User: The target is a MarR family winged helix-turn-helix transcriptional regulator from Nocardia.

Target sequence: MAEMRQLFDDLVRSQIGLWNLADARLREQLGTSAGVYDTLRAIAATDPARVHDLADRLLVTVGGMSKAVDRLEAQGLCVRRANPGDRRSSIIELTPAGKELLAQANTVLDRAFADAVGAVLSPAEAAELQRSLAKLRSVAVSTPASARR

Starting binder: MSDRLAELIARLAELQKEAATAPDLDAAQEKFHKVADEFKAELAKEEDSPEVRETRELYELLYYAVSFAGDFRDD

A model of the two together, with the target as the first chain:
């Protein structure tokens, strides 16, 4: 029991450390942030991308997501378009600059994470960790016992 | 742990509080990151100890709060 609490603590601290690494590398190399990157990535992965869909995806408040989108729009990275099916919400689209920044950020982070993980885990250990984390992702959805394998 | 590292972590804690409500978030984050760079340089000079590890852990939480919580601040 205490062993699993320690595992949880280690996961949390590892996530925070990797997030901070990502943010630092993005600031140093591209003048951007992990929050901007996550938002660009969420917009690219969501069709149609409405603010409440993005907020749900990133687990932030709708108000906080709306402010983040406003900042991206002010930077020319996305635009809000009219939603013909719901006048109270907008569809968010990446601009060409937003798509390019996302692509550059992916390259920076692929290198940064490969270096950081490779310094402490062998390729086999990393692959095993990835498989274990994939199993853990199902816990957050209250998976029925018969669906677990 | 050096007095300078202790001063820097205390300053970062103040700056994190400022960033939580700052009217100009970009300026507040830039101010934090400038001190954060100095903190990292001083931390690299320290020998490992429980106190240094605790300070590093606090720094990581402060950094995360300024970057993640700041970027998605709802106000």
């Amino acid at each position: 029991m205490a062993e699993m609490r320690q595992l949880f603590d280690d996961l949390v601290r590892s996530q925070i450390g990797l997030w901070n690494l990502a943010d630092a590398r993005l600031r140093e190399q591209l003048g951007t942030s992990a929050g901007v990157y996550d938002t660009l990535r969420a917009i690219a992965a969501t069709d149609p991308a409405r603010v409440h869909d993005l907020a749900d995806r990133l687990l932030v408040t709708v108000g906080g997501m709306s402010k983040a989108v406003d900042r991206l729009e002010a930077q020319g990275l996305c635009v809000r378009r009219a939603n013909p099916g719901d006048r109270r919400s907008s569809i968010i689209e990446l601009t060409p600059a937003g798509k390019e920044l996302l692509a550059q950020a992916n390259t920076v982070l692929d290198r940064a994470f490969a270096d950081a993980v490779g310094a402490v885990l062998s390729p086999a250990e990393a692959a095993e960790l990835q498989r274990s984390l994939a199993k853990l992702r199902s816990v957050a959805v209250s998976t029925p016992a018969s669906a677990r394998r | 742990m050096s007095d300078r590292l202790a001063e820097l972590i205390a300053r970062l804690a103040e700056l994190q509080k400022e960033a939580a409500t700052a009217p100009d978030l970009d300026a507040a984050q830039e101010k934090f990151h400038k001190v954060a760079d100095e903190f990292k340089a001083e931390l690299a000079k320290e020998e490992d100890s429980p106190e240094v590890r605790e300070t590093r852990e606090l720094y990581e939480l402060l950094y995360y709060a300024v970057s993640f919580a700041g970027d998605f601040r709802d106000d």

All structures and outcomes here are computed, not measured.

The first variant changes the binder by Y63T and S67Y, in helix 3. Tyr63 lies against the target's Asn20 and hydrogen-bonds to Asp23 and the Ala24 backbone, while Ser67 hydrogen-bonds to Trp19. What happens?

Model: The modelled interface deteriorates. Thr63 reaches only Asn20, and Tyr67 rests on the target's Trp19, Asp23 and Arg27, displacing the binder's His33 from that arginine. The new ring probably cannot compensate for the lost hydrogen bonds.

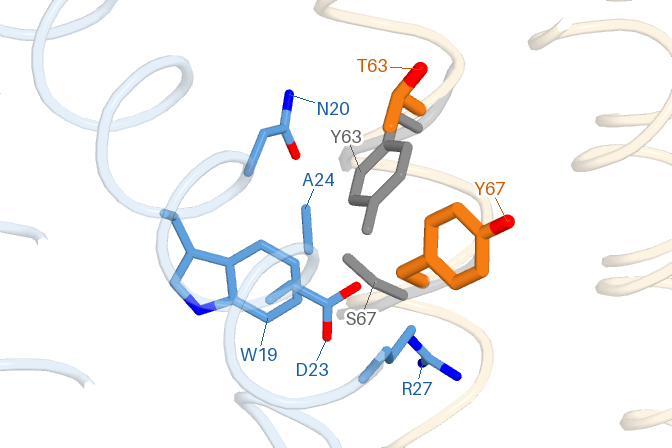
Y63T and S67Y near target Trp19, Asn20 and Asp23, with old side chains gray, new ones orange and target residues blue. In every panel, a dashed line is a polar contact in that particular model; only those that persist from model to model count as bonds in the text.

User: What about E60R with Y64L? In helix 3, Glu60 forms a salt bridge with the target's Arg13 and a backbone hydrogen bond to Asn20. Tyr64 covers Ile16 and Trp19.

Model: The predicted loss is large, and no reliable binding arrangement emerges. Arg60 may repel the target's Arg13, while leucine offers less packing surface than tyrosine.

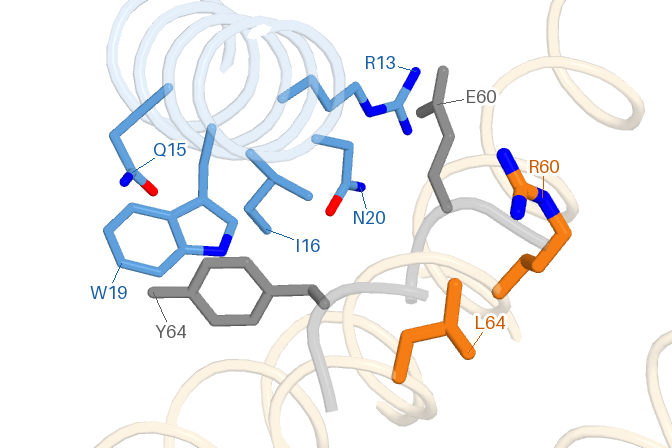
E60R and Y64L with target Arg13, Ile16 and Trp19.

User: And L25I with D71E? Leu25, in helix 2, grazes the target's Arg71. Asp71, in helix 3, pairs with that arginine and hydrogen-bonds to Ser33 and the Gly35 backbone.

Model: Predicted binding is essentially unchanged. Ile25 makes no lasting contact. Glu71 drops the salt bridge but keeps the target's Ser33 and Gly35 and bonds to the Val36 backbone, apparently an even trade.

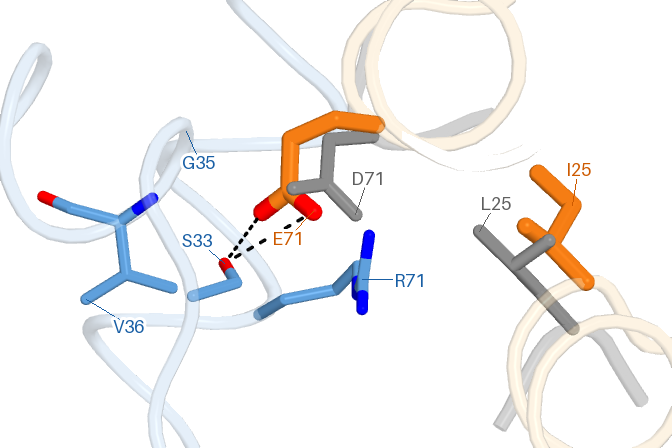
L25I and D71E with target Ser33, Gly35, Val36 and Arg71.

User: Suppose E60L joins Y63D, replacing the binder's partners for target Arg13 and Asp23.

Model: That is a far poorer predicted binder, with no dependable placement on the target. Leucine cannot form a salt bridge, and Asp63 may be repelled by the target's Asp23.

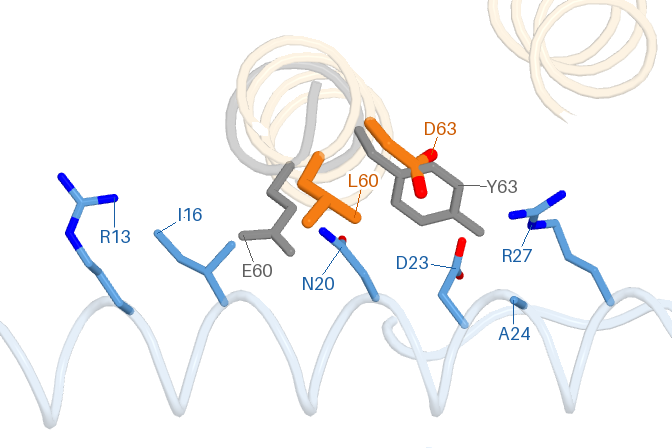
E60L and Y63D with target Arg13, Asn20 and Asp23.

User: How do H33F and F68R fare? His33, in helix 2, touches and hydrogen-bonds to the target's Arg27. Phe68, in helix 3, leans on Trp19.

Model: The modelled interface improves, making this the working design. Phe33 sits against the target's Arg27 and Arg68 against Trp19, each plausibly pairing an aromatic ring with a positive charge. The binder's Asp71 also moves from target Ser33 and Gly35 to Val60 and Thr61. Neither change can be credited alone.

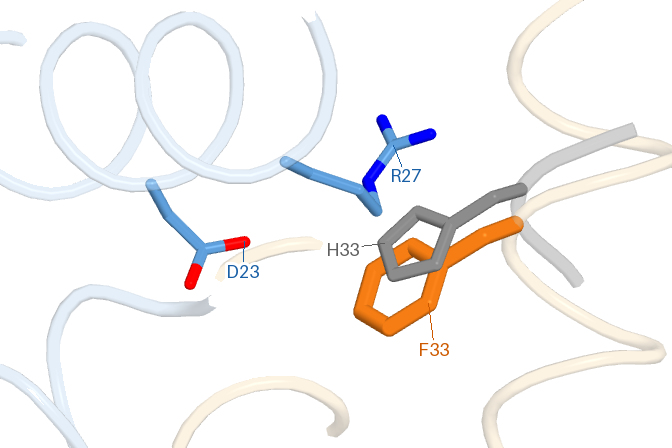
H33F with target Asp23 and Arg27.

User: Next come Y64M and F72Y, in helix 3. Tyr64 now hydrogen-bonds to the target's Gln15 besides covering Ile16 and Trp19, while Phe72 only brushes Leu59 and Thr61.

Model: They bring a predicted loss. Tyr72 bonds to the target's Thr39 and settles among Leu58, Val60, Met65 and Ala68, but Met64 loses Gln15. Giving up the ring and hydroxyl at binder position 64 may outweigh the added contacts.

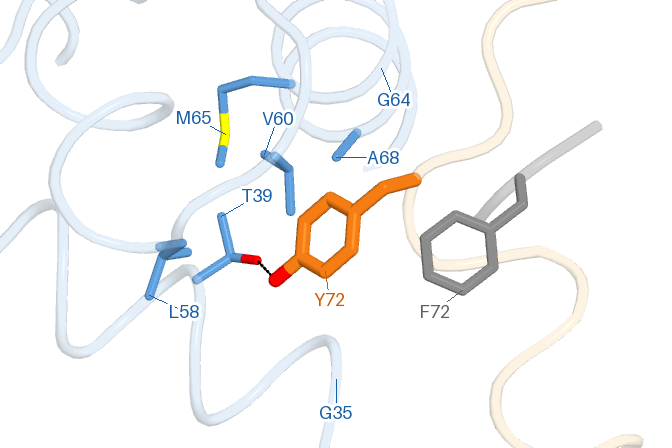
F72Y with target Thr39, Leu58 and Met65, the old binder overlaid on the new pose.

User: What do E60Y and D71N do? Glu60 still pairs with the target's Arg13, and Asp71 contacts Val60 and the Thr61 backbone.

Model: The modelled interface deteriorates sharply. Tyr60 retains only the backbone bond to the target's Asn20, and Asn71 shifts to Gly35 and Arg71. Removing both negative charges may be costly near these arginines, even though the binder's Glu57 takes over the salt bridge.

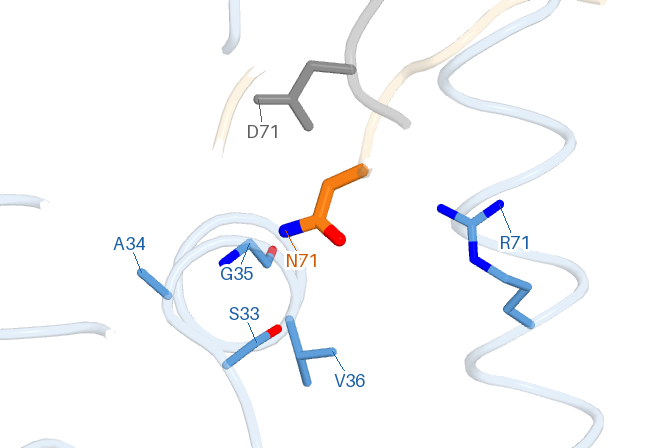
D71N with target Gly35 and Arg71, the old binder overlaid on the new pose.

User: Consider E57D with Y63D. Glu57, in helix 3, touches the target's Arg13 and bonds to it through the backbone. Tyr63 meets Asn20 and Asp23.

Model: This is a poorer predicted binder. Asp57 adds a salt bridge to the target's Arg13, but Asp63 keeps only Asn20. An acid replacing a hydrogen-bond donor near target Asp23 seems the likelier cause.

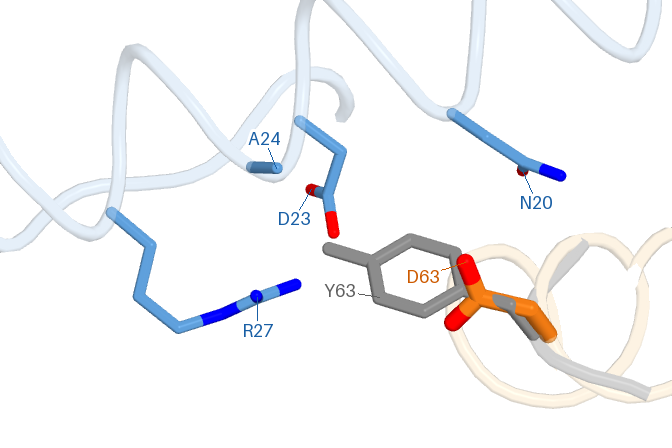
Y63D with target Asn20 and Asp23.

User: And L61K with Y63W? Leu61, in helix 3, rests on the target's Arg13, and Tyr63 has the same partners as before.

Model: The prediction hardly moves, so the working design stays. Trp63 touches the target's Asn20 and Ala24 and still bonds to Asp23, suggesting that another aromatic donor can serve. Lys61 makes no stable contact. Glu60's salt bridge disappears too, and the contacts do not explain why that is tolerated.

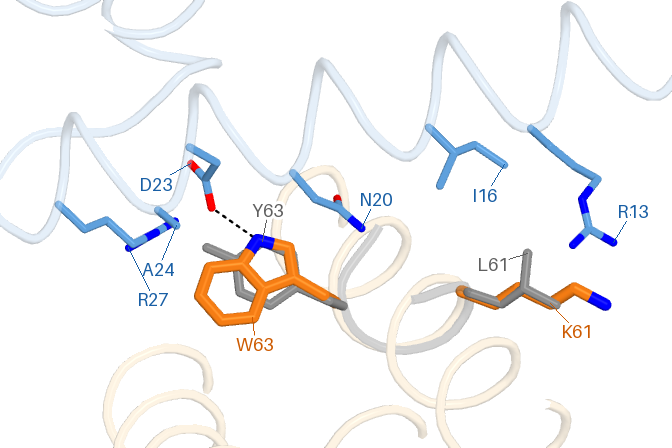
L61K and Y63W with target Arg13, Asn20 and Asp23.

User: What if E57L accompanies Y64M? Glu57 contacts the target's Arg13, and Tyr64 contacts Gln15, Ile16 and Trp19.

Model: A large predicted loss follows. Leu57 still touches the target's Arg13 without the hydrogen bond, Met64 again misses Gln15, and Glu60's salt bridge goes. Weakening both neighbouring polar sites probably adds up.

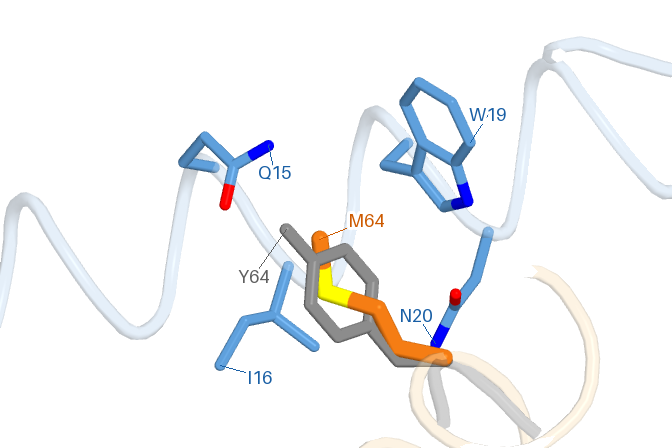
Y64M with target Gln15, Ile16 and Trp19.

User: Then D26W and E60T? Asp26, in helix 2, forms a salt bridge with the target's Arg71, as Glu60 does with Arg13.

Model: The modelled interface deteriorates greatly, and the binder shifts. Trp26 lies against the target's Arg71, Thr60 keeps just the backbone bond to Asn20, and binder Asp71 ends up near target Asp23. Lost charge pairs and new repulsion are plausible causes.

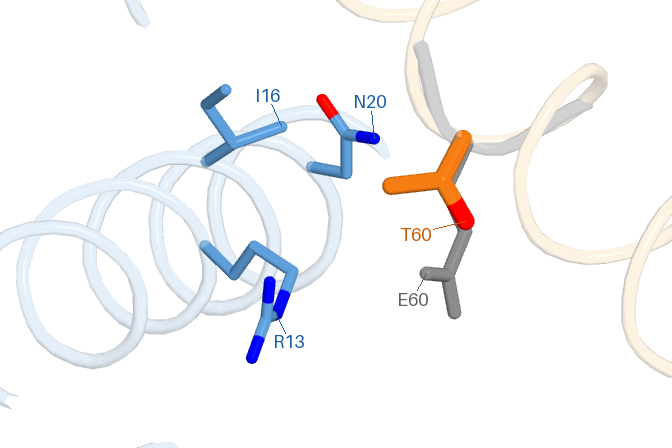
E60T with target Arg13 and Asn20.

User: How about R68L with D75S? Arg68 lies on the target's Trp19, and Asp75, in the binder's tail, touches Lys67.

Model: The result is a poorer predicted binder, again repositioned. Leu68 still meets the target's Trp19, Ser75 scarcely reaches Lys67, and backbone bonds to Thr61 vanish. Arginine may hold this end in place better than leucine.

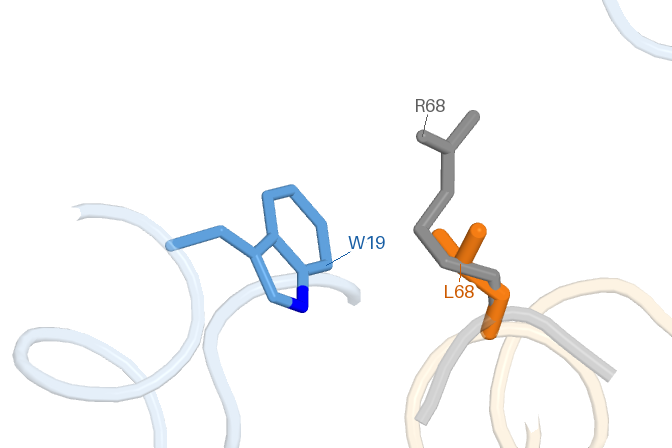
R68L with target Trp19.

User: And F33Y with R68T, where Phe33 faces the target's Arg27 and Arg68 faces Trp19?

Model: These give a predicted loss. Both new residues keep their partners, but the bonds to the target's Thr61 disappear again. That repetition points tentatively to the removal of Arg68.

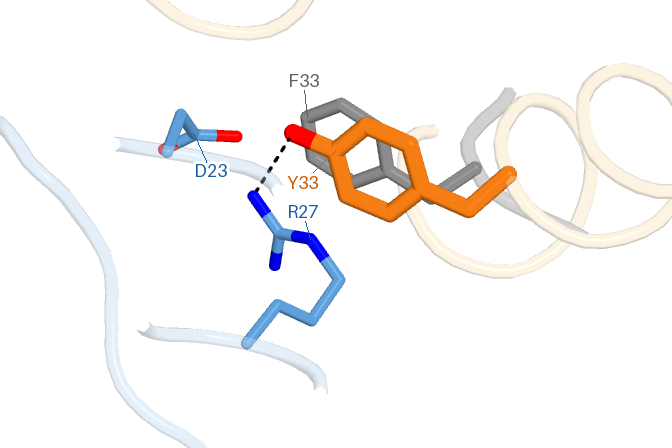
F33Y with target Asp23 and Arg27.

User: What comes of S67T and D71F? Ser67 hydrogen-bonds to the target's Trp19, while Asp71 contacts Val60 and Thr61.

Model: The modelled interface improves greatly, and this becomes the working design. Thr67 keeps its bond and also touches the target's Asp23. Phe71 nestles against target Gly35, Val36, Ala68 and Arg71. Binder Phe72 gains contact with target Gly35 and Leu58, and binder Arg68 bonds to the Leu58 backbone. Burying this largely nonpolar patch probably helps, though the threonine may contribute.

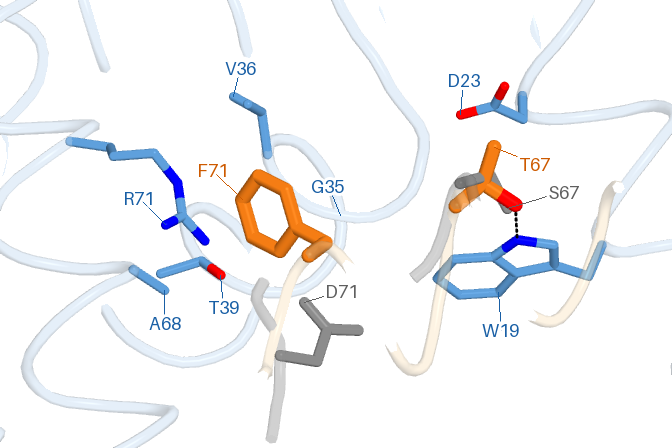
S67T and D71F with target Trp19, Val36 and Arg71, the old binder overlaid on the new pose.

User: What about L61R and A65S, in helix 3? Leu61 now only skims the target's Arg13 and Ile16, and Ala65 has no consistent contact.

Model: Predicted binding stays level, and neither change is kept. Arg61 grazes the target's Ile16 and Ser65 finds no partner, so both positions appear peripheral.

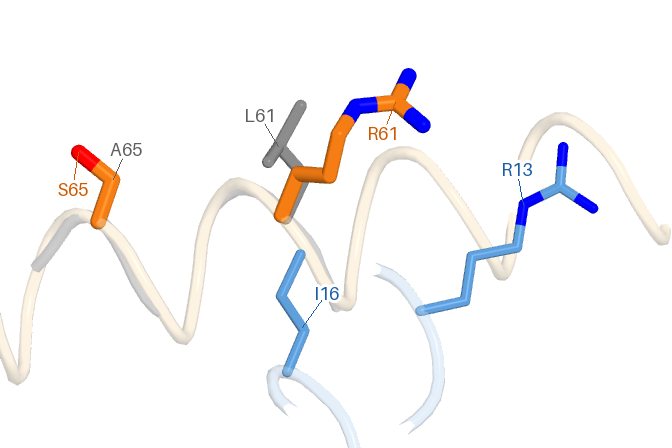
L61R and A65S with target Arg13 and Ile16.

User: And F33H with F71L? Phe33 sits on the target's Arg27, and Phe71 against Gly35, Val36, Ala68 and Arg71.

Model: The predicted loss is large. His33 still touches the target's Arg27, but Leu71 only brushes Thr39, Val60 and Met65, and the binder's Phe72 loses Gly35. Leucine seems unable to fill the ring's space, although the histidine may share the cost.

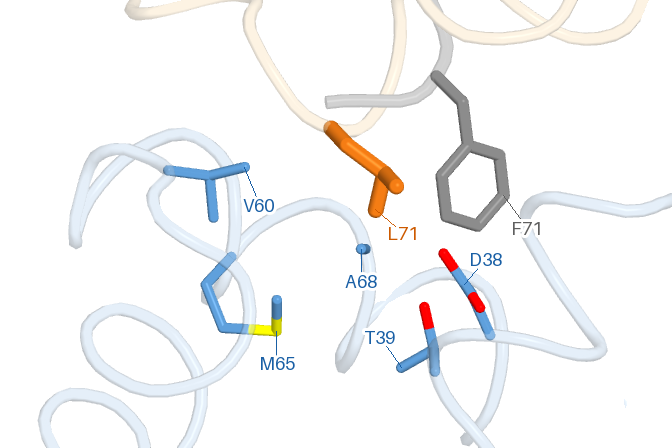
F71L with target Thr39, Val60 and Met65, the old binder overlaid on the new pose.

User: Which design is best overall, and what does this target want?

Model: The best carries H33F, S67T, F68R and D71F. It is a far better predicted binder than the start, with a confidently modelled interface.

Final binder: MSDRLAELIARLAELQKEAATAPDLDAAQEKFFKVADEFKAELAKEEDSPEVRETRELYELLYYAVTRAGFFRDD

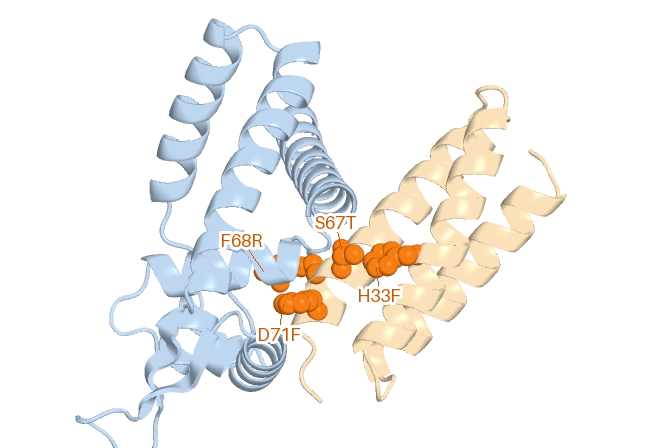
The final complex, with the target pale blue, the binder pale orange and side chains that differ from the start as orange spheres.

Because the changes came in pairs, individual preferences are inferences. The predictions favor an interface carried by binder helix 3, with acidic Glu57 and Glu60 near the target's Arg13. Binder position 63 suits an aromatic hydrogen-bond donor for target Asp23, and position 64 suits tyrosine against Gln15, Ile16 and Trp19. Beside that tryptophan, they favor a small hydroxyl side chain at binder position 67 and arginine at 68.

Further along, the binder's Phe71 and Phe72 cover the patch formed by target Gly35, Val36, Leu58, Val60, Met65 and Ala68. From helix 2, Phe33 supplies a ring for the target's Arg27. Binder positions 25, 61 and 65 appear tolerant.

The predictions argue against replacing the binder's Glu60 or Arg68, placing an acid at 63, or trading the rings at 64 and 71 for aliphatic side chains.